Client: My target is a DUF1311 domain-containing protein from Rhodobacterales, possibly just one domain of it: MTQSAMNACAHEAWVKADEDLNDTYAWAMDRANSMSEETAEALRTAQRAWIPYRDAACEAEGILFEGGSIQPLIVYTCLEHLTRQRTEEMRAVYEMN

The starting binder is an antibody Fv: VH: QVQLQQSGAELVKPGASVKISCKASGVTFDDDFYNWVKQRPGKGLEWIGQIDPDTGKANYNGKFKGKATLTADKSSSTAYMQLSSLSSEDSAVYFCARNYIFFATSKKFYWGQGTSVTVSS VL: DIQMTQTTSSLSASLGDRVTISCRASQDIFRYLNWYQQKPDGTVKLLIYYTDYLSSGVPSRFSGSGSGTDYSLTISNLEQEDIATYFCQQHFLTPFTFGGGTKLEIK

How does it sit?

Consultant: It lies across the target's helices. Numbering is sequential along each chain, with HC and LC marking the binder's heavy and light chains. HC Asp30 and Asp31 form salt bridges with target Arg44, and HC Asp52 and Asp54 with target Arg48. CDR-H3 packs around target Trp14, Asn22 and Tyr25 and hydrogen-bonds to Asp18, while the LC covers target His11, Glu12 and Val15. All structures and binding effects here are computed, and none has been checked by experiment.

Client: What does the substitution HC Thr28Asp do?

Consultant: Predicted binding is about the same. Threonine only grazes target Arg44, whereas aspartate packs against it and forms a salt bridge. HC Asp30 loses its own bridge to that arginine, so one pairing seems to replace another. The starting design remains the template, the best design so far.

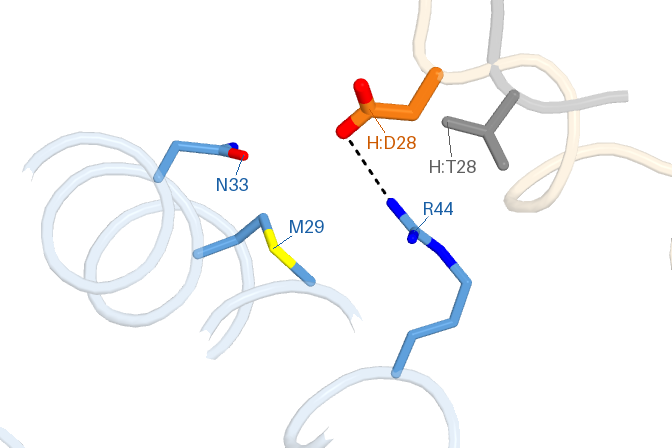
HC Thr28Asp is shown with the old side chain gray, the new one orange, and target Met29, Asn33 and Arg44 blue. Throughout, dashed lines are the polar contacts of just the one model drawn; a bond that most other predictions lack is treated as absent in the text.

Client: And HC Asp30Pro with HC Asp54Gln?

Consultant: This variant is about as likely to bind, by the model, so the template stays. The salt bridges to target Arg44 and Arg48 go, but both new residues keep the packing, and HC Asp31 gains a hydrogen bond to target Tyr25. Those two charges appear dispensable.

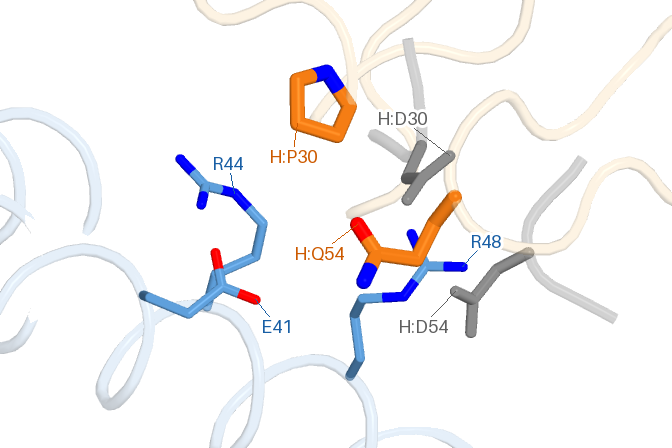
HC Asp30Pro and Asp54Gln appear with target Glu41, Arg44 and Arg48.

Client: What about HC Asp31Asn?

Consultant: It is predicted to bind far worse and is dropped. Aspartate forms a salt bridge with target Arg44, and asparagine has a similar shape without the charge. That suggests the charge matters here, although the variant cannot be placed reliably enough to read its contacts.

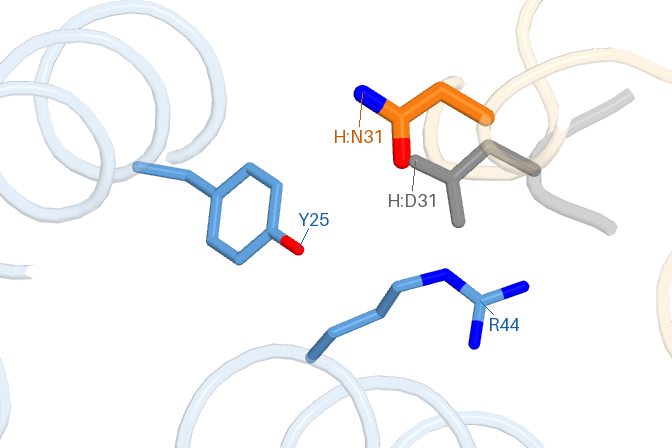
HC Asp31Asn is drawn with target Tyr25 and Arg44.

Client: How does HC Asp54Tyr fare alongside LC Tyr53Arg?

Consultant: The pair is predicted to bind better and becomes the template. HC Tyr54 still rests against target Arg48, without the salt bridge, and HC Asp30 loses its bridge to target Arg44. LC Arg53 pairs with target Glu19, which the tyrosine hardly reached. A positive charge plausibly suits that acidic spot, but neither substitution can be credited alone.

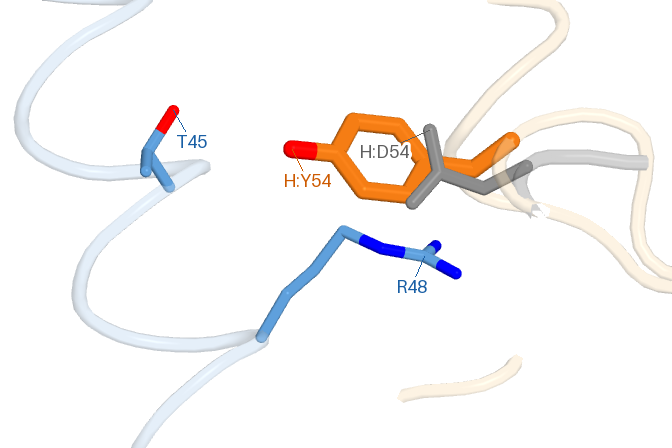
HC Asp54Tyr appears beside target Thr45 and Arg48.

Client: What of HC Tyr100Leu with LC Phe30Lys?

Consultant: By the model, binding is more likely, and both are carried forward. HC position 100 switches its packing from target Tyr25 to Asn22. HC Asp31 now packs against target Tyr25 and hydrogen-bonds to it, and LC Tyr49 bonds to target Glu19. The smaller leucine may make room near Tyr25. LC position 30 only skims target His11 before and after, though it could still contribute.

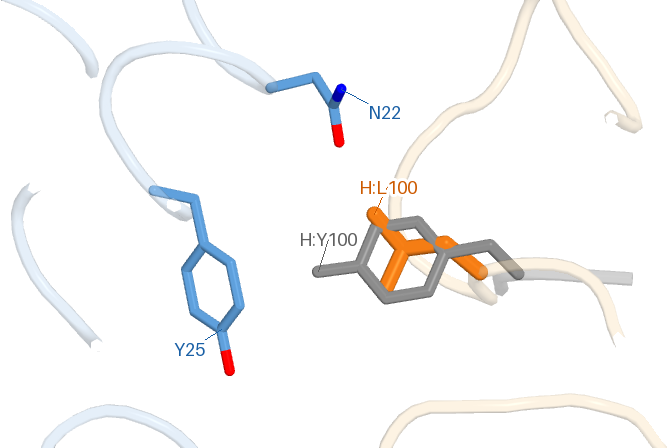
HC Tyr100Leu is shown with target Asn22 and Tyr25.

Client: And HC Thr105Leu?

Consultant: Predicted binding is far worse, so threonine stays. It packs against target Trp14, Val15 and Asp18, and hydrogen-bonds to Asp18 through both backbone and side chain. Leucine keeps the hydrophobic contacts but loses Asp18 entirely. A small hydroxyl-bearing residue probably suits that carboxylate, and new LC contacts with target His11 and Glu12 do not compensate.

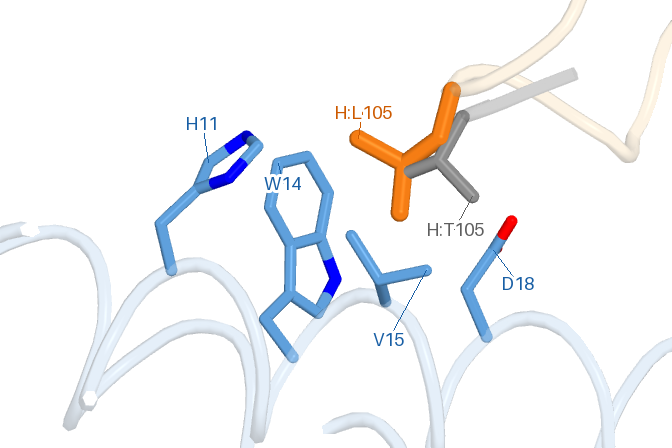
HC Thr105Leu appears among target His11, Trp14, Val15 and Asp18.

Client: What happens with LC Arg31Tyr?

Consultant: The model makes it far less likely to bind, and it is set aside. The salt bridge to target Glu12 gives way to packing against His11. LC Tyr32 loses its hold on that histidine, and HC Ala104 leaves target Trp14. Other contacts form, including a bridge from LC Arg53 to target Glu12, but apparently cannot replace the original arrangement.

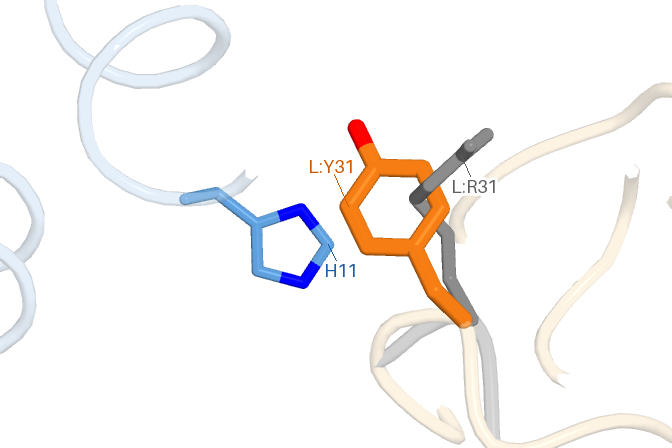
LC Arg31Tyr is shown near target His11, with the old binder overlaid on the new pose.

Client: How about LC Tyr50Arg?

Consultant: There is little predicted change, and the template stands. A hydrogen bond to target Glu12 becomes a salt bridge, and packing against Val15 persists. Packing against Glu12 goes, as does the bond from LC Tyr49 to target Glu19, so gains and losses may cancel.

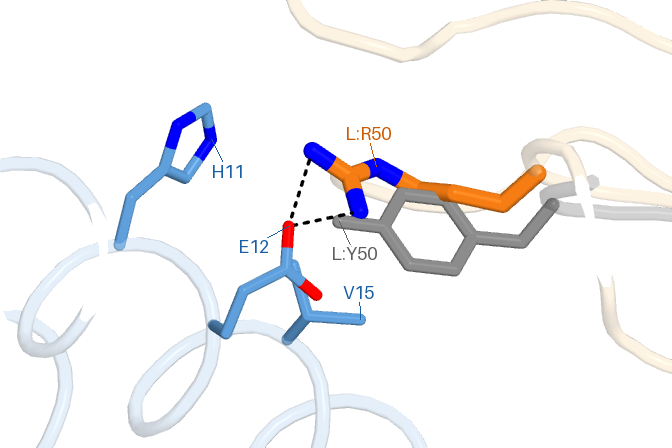
LC Tyr50Arg is drawn with target His11, Glu12 and Val15.

Client: And HC Asp30Leu?

Consultant: This one is predicted to bind better and becomes the template. The aspartate, already without its salt bridge, offered a backbone hydrogen bond to target Arg48. Leucine instead lies against target Arg44, plausibly using the nonpolar stretch of that long side chain. LC Tyr50 also gains packing against target His11.

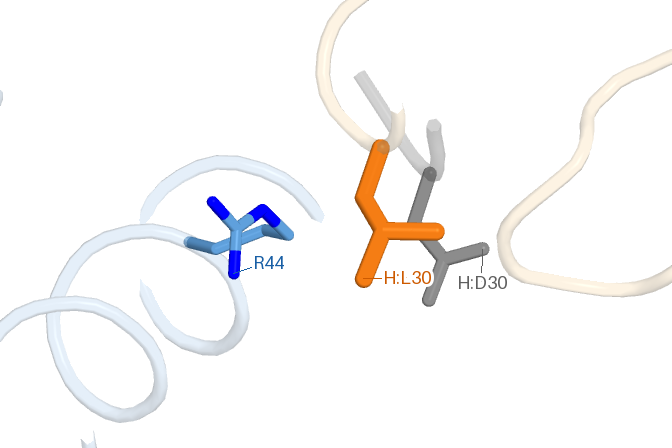
HC Asp30Leu appears beside target Arg44.

Client: What do HC Asp31Ile and HC Tyr54Asn do together?

Consultant: They make binding far less likely, by the model, and neither is kept. HC Ile31 has only a backbone hydrogen bond to target Arg44, losing the salt bridge and the Tyr25 contacts. HC Asn54 touches target Arg44, whereas tyrosine also reached Arg48 and hydrogen-bonded to Glu41. The binder shifts, bringing HC Phe29 onto target Met29, Asp30 and Asn33, while HC Leu30, Leu100 and Phe102 lose packing. Removing the charge at HC 31 is a likely cause, given Asp31Asn, but both substitutions may contribute.

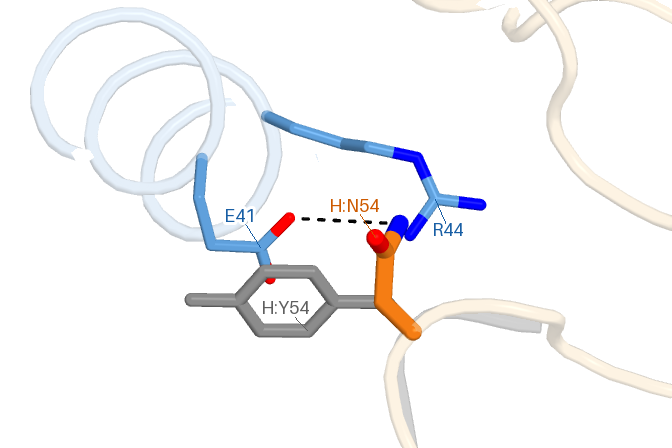
HC Tyr54Asn is shown with target Glu41 and Arg44, the old binder superimposed on the new pose.

Client: What does LC Arg31Tyr do on the current template?

Consultant: It is predicted to bind worse here too, so arginine stays. Tyrosine only brushes target Ala8 and His11. Target Glu12 loses both the salt bridge and its contacts with LC Tyr50, which seems to outweigh added packing between LC Arg53 and target Glu19.

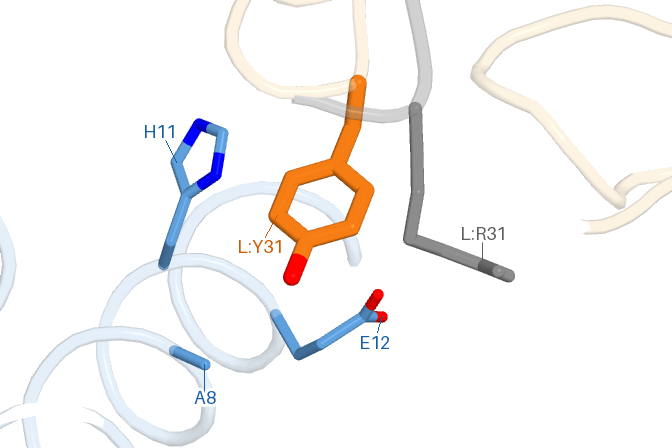
LC Arg31Tyr appears with target Ala8, His11 and Glu12.

Client: And HC Leu100Ile with LC Arg31Glu?

Consultant: That variant is less likely to bind, by the model, and is dropped. Isoleucine scarcely reaches target Asn22, where leucine packed. Glutamate puts a negative charge beside target Glu12, and LC Tyr50 again loses that residue. Repulsion is a reasonable explanation, though the lost packing may matter too.

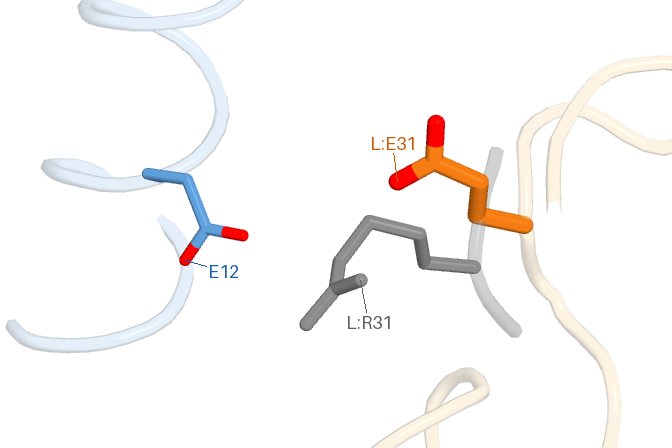
LC Arg31Glu is drawn beside target Glu12.

Client: What about HC Phe103Ser?

Consultant: Predicted binding is better, making this the template. Phenylalanine lay against target Asp18, Glu19 and Asn22, whereas serine hydrogen-bonds to Asn22. A small polar group probably suits that polar patch better than a hydrophobic ring. Elsewhere, HC Val27 gains contact with target Asn33, and HC Phe102 loses target Ile51.

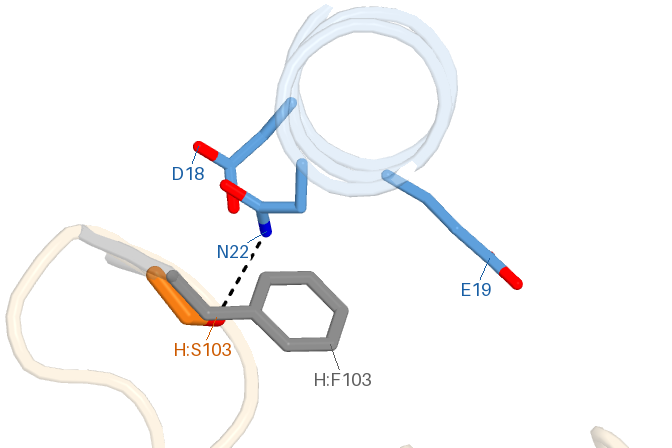
HC Phe103Ser is shown with target Asp18, Glu19 and Asn22.

Client: How do HC Ile101Val and LC Arg53Asn fare?

Consultant: The prediction is essentially level, so neither is adopted. Either residue at HC 101 barely reaches target Arg48. Target Glu19 loses its bridge to LC Arg53 and its hydrogen bond to LC Tyr49, and the asparagine makes no lasting contact. However, HC Ser106 bonds to target Glu19 and HC Phe102 regains target Ile51, which may compensate.

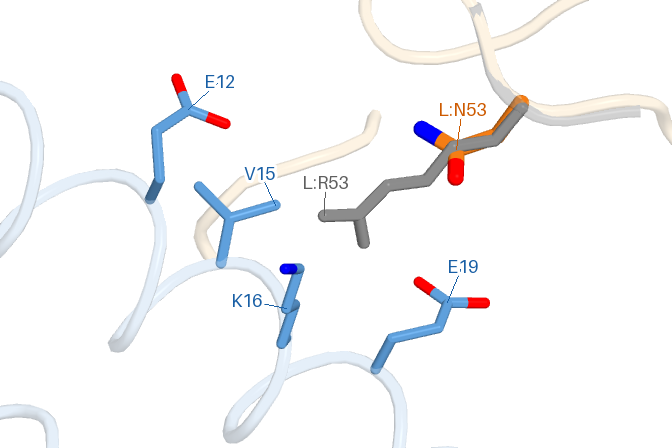
LC Arg53Asn appears with target Glu12, Val15, Lys16 and Glu19.

Client: And HC Ile101Val with LC Arg31Tyr?

Consultant: The pair is predicted to bind worse, leaving the template unchanged. HC 101 stays peripheral, while LC Tyr31 gives up the bridge to target Glu12 and finds no stable partner. HC Ser103 also loses its bond to target Asn22. The earlier Arg31Tyr variants point to that substitution as the likelier cause.

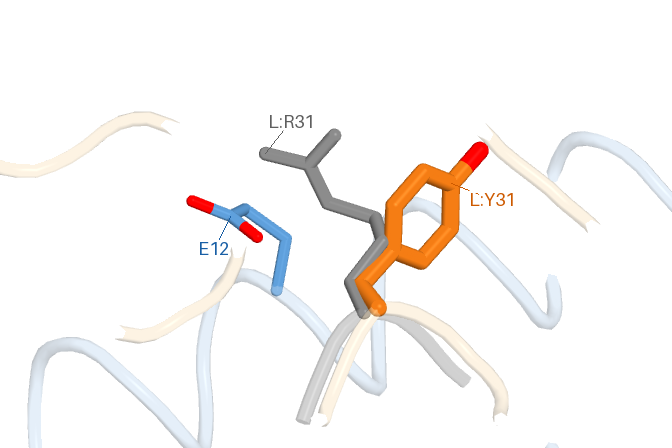
LC Arg31Tyr is drawn with target Glu12.

Client: Which design is best overall?

Consultant: The one carrying HC Asp30Leu, Asp54Tyr, Tyr100Leu and Phe103Ser, with LC Phe30Lys and Tyr53Arg. It is predicted to bind far better than the start, with a confidently modelled interface. Its sequence is: VH: QVQLQQSGAELVKPGASVKISCKASGVTFLDDFYNWVKQRPGKGLEWIGQIDPYTGKANYNGKFKGKATLTADKSSSTAYMQLSSLSSEDSAVYFCARNLIFSATSKKFYWGQGTSVTVSS VL: DIQMTQTTSSLSASLGDRVTISCRASQDIKRYLNWYQQKPDGTVKLLIYYTDRLSSGVPSRFSGSGSGTDYSLTISNLEQEDIATYFCQQHFLTPFTFGGGTKLEIK

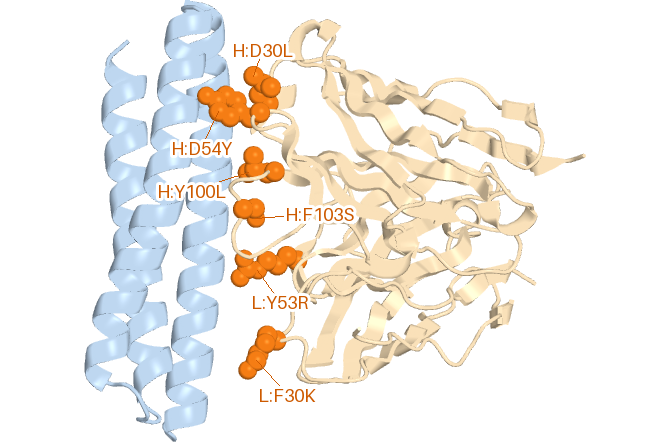
The final complex shows the target in pale blue, the binder in pale orange, and side chains changed from the start as orange spheres.

Client: So what does this target want from a binder?

Consultant: The predictions favor well-placed polar anchors: an acidic HC Asp31 for target Arg44, a basic LC Arg31 for target Glu12, and the small hydroxyl side chain of HC Thr105 for target Asp18. Around these, they favor hydrophobic HC Leu30 against target Arg44 and small, polar HC Ser103 at target Asn22.

HC Tyr54, HC Leu100 and LC Arg53 fit too, but each arrived with another substitution, and LC Arg53 looks replaceable. HC Asp52, HC Phe102 and LC Tyr32 also line the interface, though no variant changes them.

Avoid neutralizing HC 31, putting tyrosine or an acid at LC 31, or trading the hydroxyl at HC 105 for hydrophobic bulk. An added salt bridge need not improve predicted binding when its target residue already has a partner.